# Designing a minibinder against a Neisseria DUF4298 protein

The target is a DUF4298 domain-containing protein from Neisseria.

Target sequence: MNTLPDAAAAQARINEIQQLYREWTELLPKLEAARQDWRRGEAIMRQLEKFYFDGEYARYHQAIENGLNIDLHTAGEYSVMGEDTLWNAGAEQQALAWQWLRAAVAVLDRGGEEAV

Starting binder sequence: RRHVSDEERAAIRAFLEEEAEEVGVPEEYRPIVVAHLHERVVALLEAGDTPPSPRELRRLKRKVRRWLEAVAAA

Structure prediction before any mutation:
């Protein structure tokens, strides 16, 4: 008959869970906003890759070496005409995409062995 | 624009596959990673008017390795 859980312990646990849920509800809209930023980043990267890989970068790089008068100065950032700048941006996007994929799989596939 | 032959394309793919294995790109994702990078390496080589010099080729190989390392570490 008196098999009810201890009220103080139950209250403390419920309060703890309530705080975790509050934290989740605050996080969720930020995660959704980050997903929209990811989509915008994909659109930007497609344009950067088109420039870098479809010949336009190479043509301008060669022209600048041959005397085309272009101001490449840009404060506090790497020039997109640097040999590594857009290459590195592509690598960063790919690495982040694989991180997101692995993170999503870990949540969706919560088998004990694969979760480890 | 420079033509990249079928022999060159196959050599590039073989190099990318070897590098991806060496740096530890997971086997289940390796074909996708290699195909993505192969397309881009070929596009870079096609964009040039002449074949890369030995120095340019060594630099490209280092850039390829860094890309694969970033993916493997992700």
């Amino acid at each position: 008959m008196n098999t009810l859980p201890d009220a103080a312990a139950a209250q403390a646990r419920i309060n703890e869970i309530q705080q975790l849920y509050r934290e989740w509800t605050e996080l969720l809209p930020k995660l959704e906003a980050a997903r929209q930023d990811w989509r915008r980043g994909e659109a930007i990267m497609r344009q950067l890759e088109k420039f870098y890989f479809d010949g336009e970068y190479a043509r301008y790089h060669q022209a600048i070496e041959n005397g085309l008068n272009i101001d490449l100065h840009t404060a506090g950032e790497y020039s997109v005409m640097g040999e590594d700048t857009l290459w590195n941006a592509g690598a960063e996007q790919q690495a982040l995409a694989w991180q997101w994929l692995r993170a999503a799989v870990a949540v969706l596939d919560r088998g004990g062995e694969e979760a480890v | 624009r420079r033509h990249v032959s079928d022999e060159e394309r196959a050599a590039i793919r073989a190099f990318l596959e070897e590098e991806a294995e060496e740096v530890g790109v997971p086997e289940e994702y390796r074909p996708i990673v290699v195909a993505h990078l192969h397309e881009r390496v070929v596009a870079l080589l096609e964009a040039g008017d002449t074949p890369p010099s030995p120095r340019e080729l060594r630099r490209l190989k280092r850039k390829v390795r860094r890309w694969l390392e970033a993916v493997a570490a992700a």

None of these binders has been made or tested, and every structure and binding effect here is a computed prediction.

## Around the target's Phe53

True or false: would lysine in place of the binder's Arg40 boost its affinity for the target?

Prediction: False; affinity stays about level. Arg40, on the binder's second helix, forms a salt bridge with the target's Glu49 and rests against its Phe53. Lysine, also long and positively charged, does the same. The starting design remains the current lead.

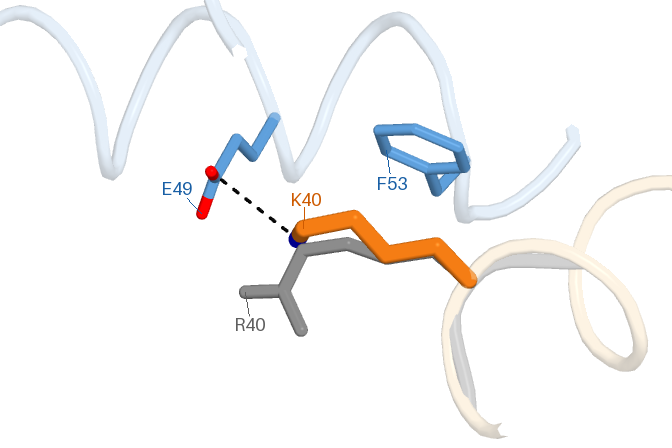
Lysine (orange) in place of the binder's Arg40 (gray), with the target's Glu49 and Phe53 in blue. In every panel, a dashed line is a polar contact in that particular model; a bond that most other predictions lack is treated as absent in the text.

Would glutamate in place of Leu44 hurt how this binder sticks to the target?

Prediction: Yes, it is expected to hurt. This second-helix position leaves the target's Phe53 to lie against and hydrogen-bond with its Tyr52. The binder's Val64 also loses touch with target Trp87, and binder Arg66 takes over Lys63's salt bridge to target Asp84. The new hydrogen bond may not repay the lost hydrophobic contact.

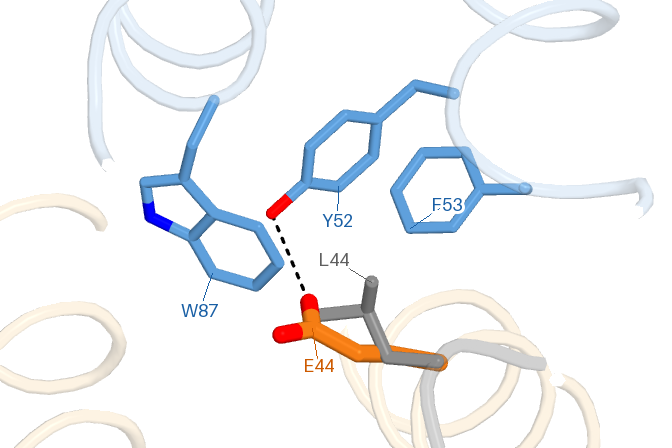
Glutamate in place of Leu44, with the target's Tyr52, Phe53 and Trp87.

Do methionine in place of the binder's Arg40 and histidine in place of its Lys63 improve, impair or maintain binding?

Prediction: They likely impair it severely. The variant cannot be placed reliably on the target, so its contacts are unknown. In the current lead, third-helix Lys63 hydrogen-bonds to the target's Tyr52 and Glu83 backbone, pairs with its Asp84 and meets its Trp87. Removing both positive charges plausibly undoes much of this polar anchoring, though neither edit can be blamed alone.

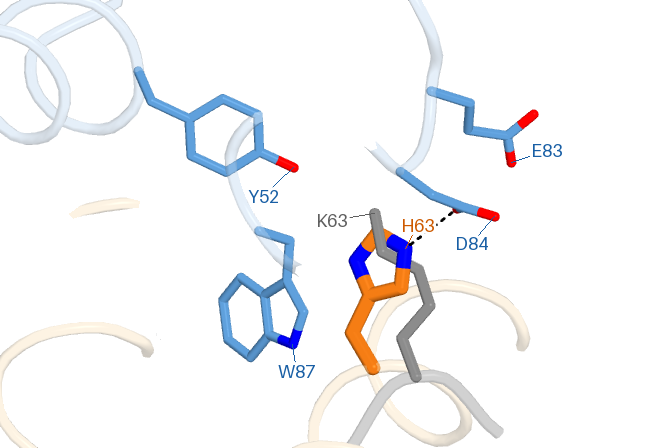
Histidine in place of Lys63, with the target's Tyr52, Glu83, Asp84 and Trp87.

## From the target's Phe53 to its Arg102

True or false: would glutamine in place of Arg40, with glycine in place of Ala74, raise the binder's affinity?

Prediction: False; affinity goes down. Glutamine stays against the target's Phe53 but cannot form the salt bridge with its Glu49. At the binder's tail, glycine keeps a backbone hydrogen bond to target Arg102 but has no methyl group to set against target Ala95 and Gln99. Either loss could matter.

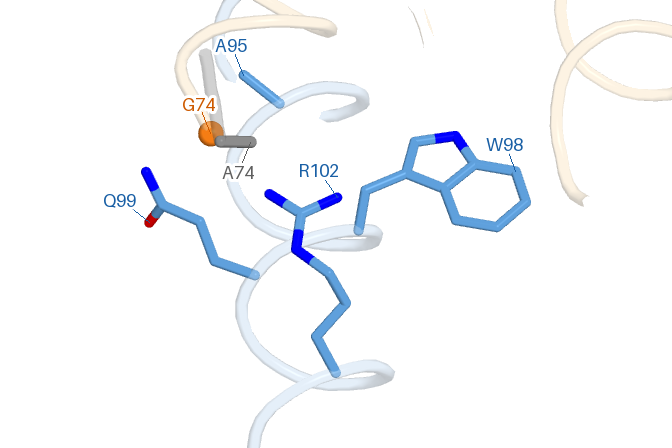
Glycine in place of Ala74, with the target's Ala95, Trp98, Gln99 and Arg102.

Would valine in place of Ala70 weaken the binder's hold?

Prediction: No, it should actually help. This third-helix alanine only grazes the target's Ala95, whereas valine settles against its Ala91. The added nonpolar contact seems to outweigh binder Val71 losing touch with target Trp98, while binder Arg66 replaces Lys63 as partner to target Asp84. This variant becomes the current lead.

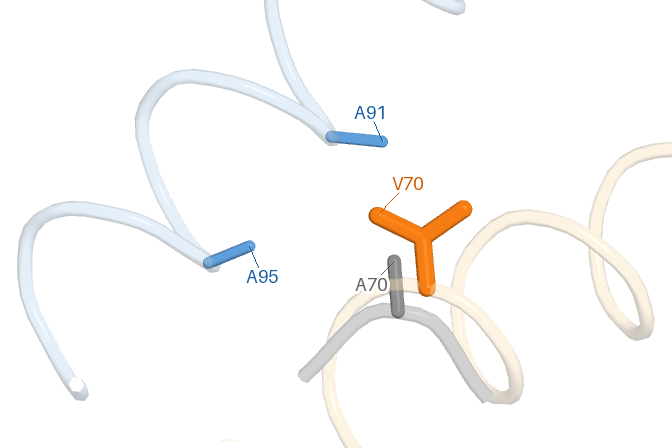
Valine in place of Ala70, with the target's Ala91 and Ala95.

What is your estimate for methionine in place of the binder's Leu37: is binding improved, impaired or maintained?

Prediction: Likely maintained. Both side chains reach from the second helix to the target's Trp87. Some contacts shift elsewhere, but either hydrophobic residue appears to suit the ring, and the current lead keeps leucine.

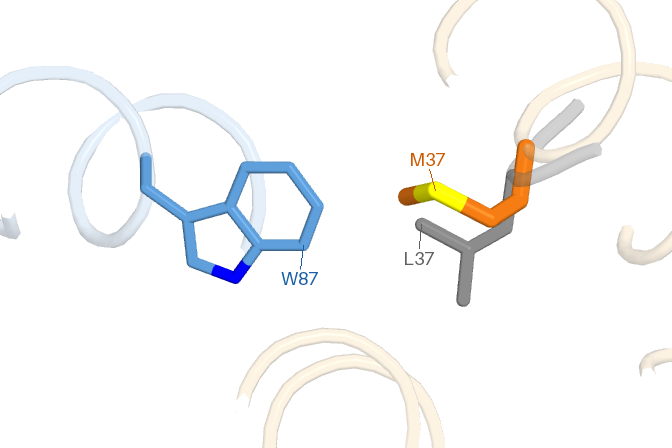
Methionine in place of Leu37, with the target's Trp87.

True or false: would asparagine in place of Ala47 and isoleucine in place of Leu60 boost the binder's affinity?

Prediction: True; affinity goes up. Ala47, on the second helix, only skims the target, while asparagine's amide makes a hydrogen bond to the backbone of target Phe53. Third-helix position 60 has no lasting contact before or after, and binder Lys63 regains its salt bridge with target Asp84. The new hydrogen bond is a tempting explanation, but neither edit is tried alone. Both join the current lead.

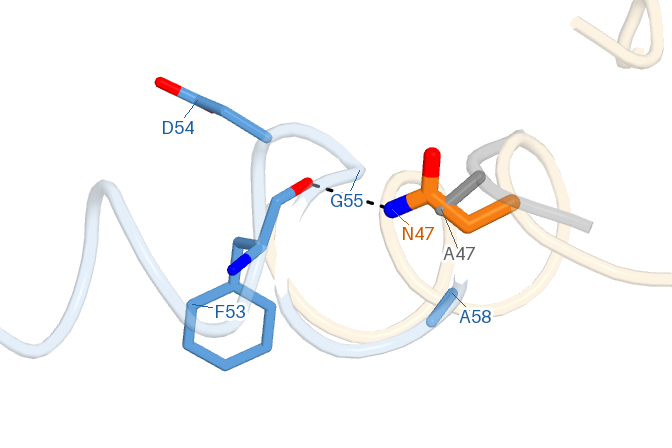
Asparagine in place of Ala47, with the target's Phe53, Asp54, Gly55 and Ala58.

## The target helix bearing Trp87 and Trp98

Would alanine in place of Tyr29 hurt how the binder sticks?

Prediction: No, it should help. Tyrosine, early in the second helix, lies against the target's Trp98, and the much smaller alanine still does. The contacts do not explain the gain, though a large ring may be awkward to accommodate here. Ala29 is carried into the current lead.

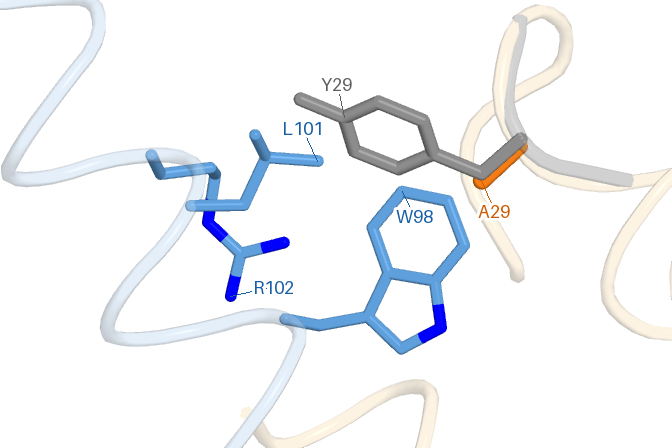
Alanine in place of Tyr29, with the target's Trp98, Leu101 and Arg102.

Does phenylalanine in place of the binder's Trp67 improve, impair or maintain binding?

Prediction: It likely maintains it. From the third helix, tryptophan covers the target's Trp87, Gly90, Ala91 and Gln94. Phenylalanine gives up only Gly90, so a smaller aromatic ring seems sufficient. The current lead retains tryptophan.

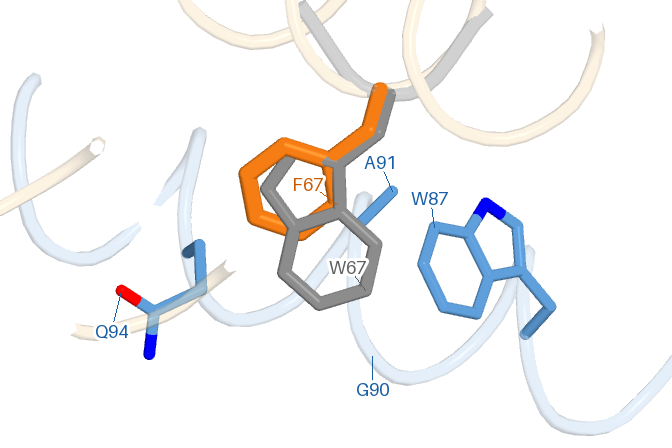
Phenylalanine in place of Trp67, with the target's Trp87, Gly90, Ala91 and Gln94.

True or false: would aspartate in place of Glu28 increase the binder's affinity?

Prediction: False; affinity is essentially unchanged. The edit shortens a second-helix side chain and preserves its charge. Neither version stays in touch with the target, which fits the outcome, and Glu28 remains.

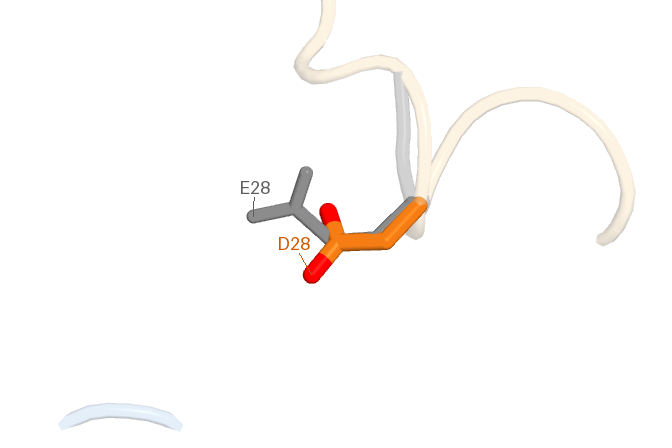
Aspartate in place of Glu28, with no target residue near enough to draw.

Would isoleucine in place of Val33, together with valine in place of Ala43, loosen the binder's grip?

Prediction: Yes, it is expected to. Both second-helix positions keep their partners, the target's Trp98 for position 33 and its Phe53 for position 43, so the contacts offer no clear cause. Extra bulk at either site might disturb an already close fit.

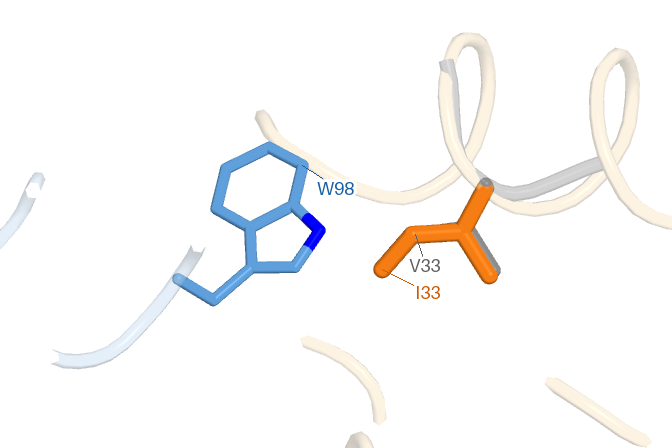
Isoleucine in place of Val33, with the target's Trp98.

Now combine aspartate in place of the binder's Glu28 with phenylalanine in place of its Trp67: is binding improved, impaired or maintained?

Prediction: Likely maintained. Each edit behaves as it does alone. Aspartate stays clear of the target, and phenylalanine holds the target's Trp87, Ala91 and Gln94 while releasing its Gly90. Neither is carried forward.

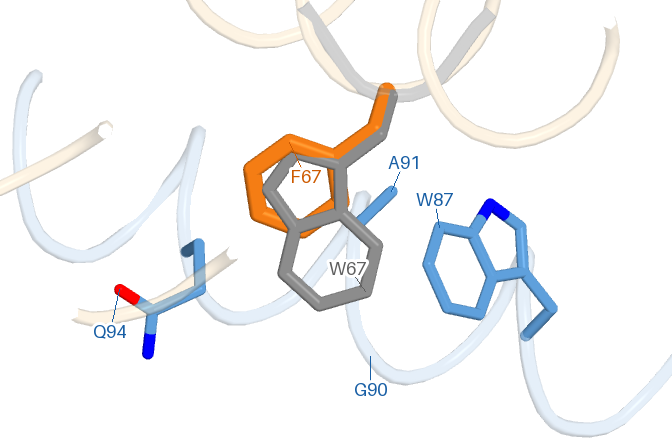
Phenylalanine in place of Trp67, beside the target's Trp87, Gly90, Ala91 and Gln94.

True or false: would phenylalanine in place of Ala29 and methionine in place of Leu44 boost the binder's affinity?

Prediction: False; affinity falls sharply. Phenylalanine touches the target's Arg102 as well as its Trp98, and methionine preserves leucine's contacts with target Phe53 and Trp87. More contact evidently need not mean a better design. A penalty for a ring at position 29 would agree with the gain on removing tyrosine, but methionine may share responsibility.

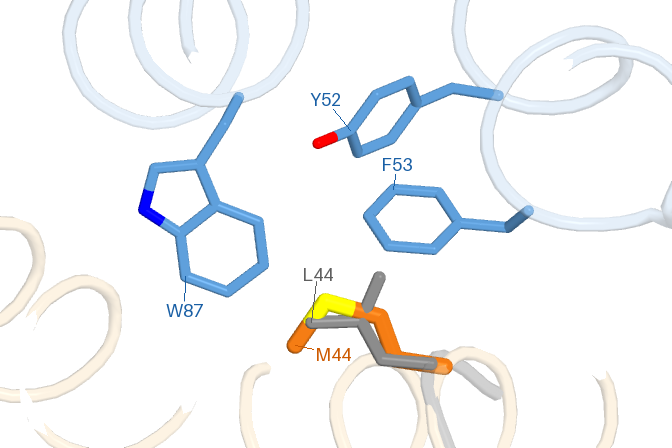
Methionine in place of Leu44, with the target's Tyr52, Phe53 and Trp87.

Would threonine in place of His36, with phenylalanine in place of Trp67, hurt the binder's attachment?

Prediction: No, likely no real effect. Second-helix His36 leans on the target's Gln94, which the shorter threonine scarcely reaches, and phenylalanine again lets go of target Gly90. Binder Arg62 gains salt bridges to target Glu83 and Asp84, which may compensate. The current lead stands.

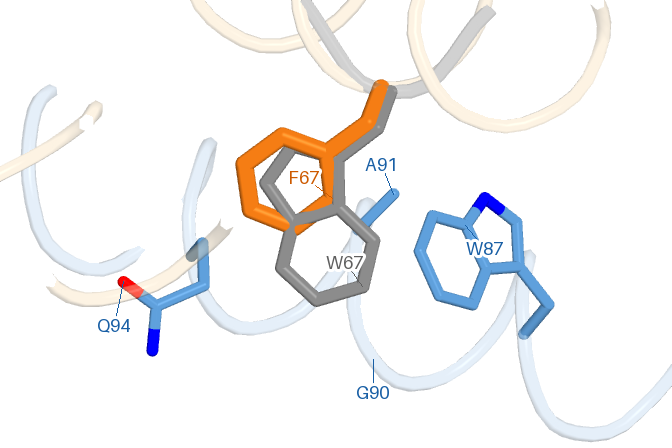
Phenylalanine in place of Trp67, shown with the target's Trp87, Gly90, Ala91 and Gln94.

## The target's Trp87 and the acidic residues

Do glutamine in place of the binder's Arg1 and leucine in place of its Arg40 improve, impair or maintain binding?

Prediction: They likely impair it greatly. Arg1, in the opening loop, merely brushes the target's Phe53 and Asp54, and glutamine has no persistent contact. Leucine meets target Phe53 and Trp87 but forfeits the salt bridge to target Glu49. Every variant that removes the charge at position 40 fares worse, which suggests that it matters, although each carries a second edit.

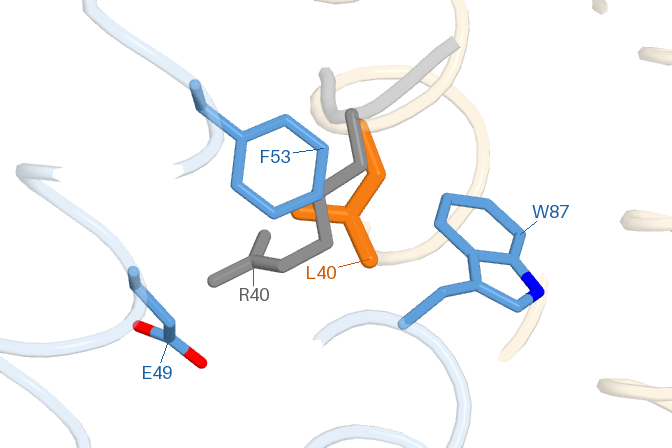
Leucine in place of Arg40, with the target's Glu49, Phe53 and Trp87.

True or false: would arginine in place of Lys63 and tryptophan in place of Ala74 raise the binder's affinity?

Prediction: False; affinity drops steeply. Arginine preserves most of lysine's network but loses the hydrogen bond to the target's Tyr52. Tryptophan gives up alanine's close fit against target Ala95 and Gln99, along with the backbone hydrogen bond to target Arg102. It may be too large for this spot, though the two effects cannot be separated.

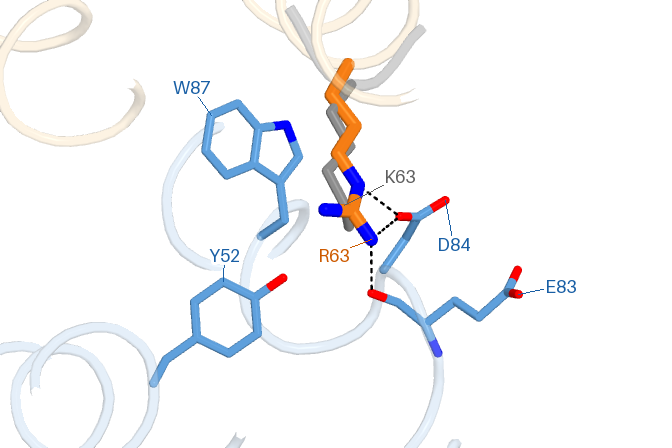
Arginine in place of Lys63, with the target's Tyr52, Glu83, Asp84 and Trp87.

Would glutamate in place of Val64 hurt how this binder sticks?

Prediction: Yes, and badly. In the current lead, this third-helix valine makes only glancing contact with the target's Trp87, yet the variant yields no dependable model of the complex. One possibility is that a charge in these nonpolar surroundings upsets the interface or the packing of the binder's own helices.

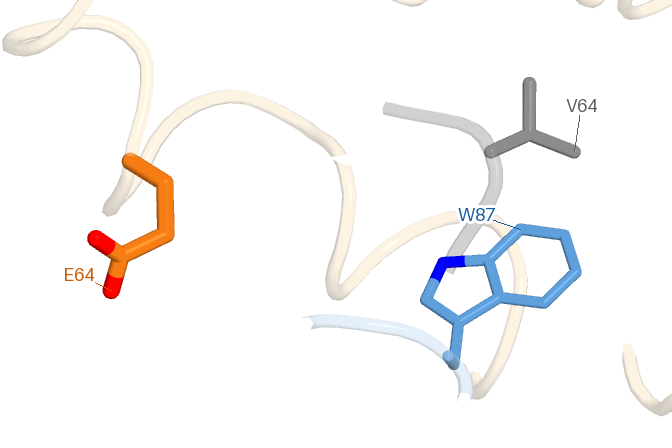
Glutamate in place of Val64, overlaid on the earlier design's pose, with the target's Trp87.

## Around the target's Trp98 and Arg102

What is your estimate for alanine in place of the binder's Val33: is binding improved, impaired or maintained?

Prediction: Likely maintained. Alanine loses valine's contact with the target's Trp98, but binder Glu28 now lies against that ring and forms a salt bridge with target Arg102. These gains may offset the loss. The current lead keeps valine.

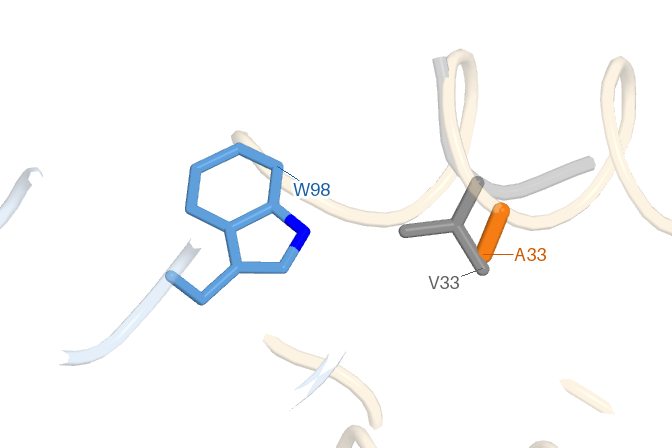
Alanine in place of Val33, with the target's Trp98.

True or false: would leucine in place of Ala74 boost the binder's affinity?

Prediction: False; affinity goes far down. Leucine still meets the target's Ala95 but no longer nestles against its Gln99, and the backbone hydrogen bond moves from target Arg102 to Gln99. Binder His36 also parts from target Gln94. Since this edit comes alone, it offers the clearest sign that bulk at the tail disturbs the fit.

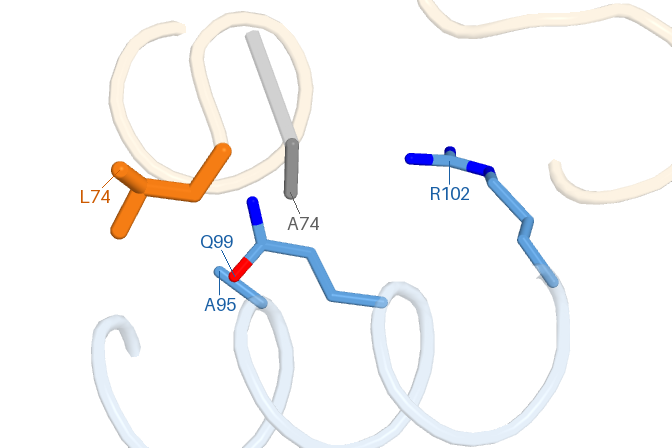
Leucine in place of Ala74, with the target's Ala95, Gln99 and Arg102.

## The whole interface

The best design overall has alanine in place of Tyr29, asparagine in place of Ala47, isoleucine in place of Leu60 and valine in place of Ala70. It is predicted to bind far better than the starting design.

Final binder sequence: RRHVSDEERAAIRAFLEEEAEEVGVPEEARPIVVAHLHERVVALLENGDTPPSPRELRRIKRKVRRWLEVVAAA

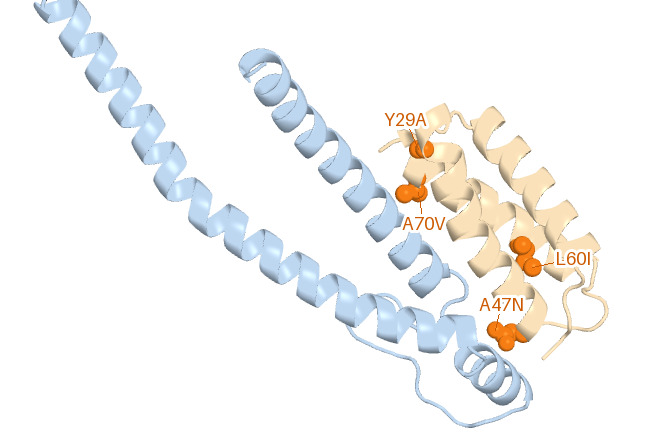
The final complex, with the target in pale blue, the binder in pale orange and side chains that differ from the start as orange spheres.

The predictions favor a hydrophobic binder face over the target's Phe53, Trp87 and Trp98. On the binder, that means leucine at 44, leucine or methionine at 37, tryptophan or phenylalanine at 67, and valine at 70 to reach the target's Ala91.

Beside that face, they favor polar anchors: arginine or lysine at binder position 40 for the target's Glu49, and lysine at 63 for its Tyr52, Glu83 and Asp84. Binder Asn47 adds a hydrogen bond to the target's backbone, though its predicted benefit is seen only alongside Ile60.

Near the target's Trp98 and Arg102, they favor small binder side chains, with alanine at 29 and 74 and valine or alanine at 33. They argue most directly against glutamate at 44 or 64, tyrosine at 29 and leucine at 74. With less certainty, because the edits come in pairs, they also discourage removing the positive charge at 40, replacing Lys63, enlarging 33 and 43 together, and putting glycine or tryptophan at 74.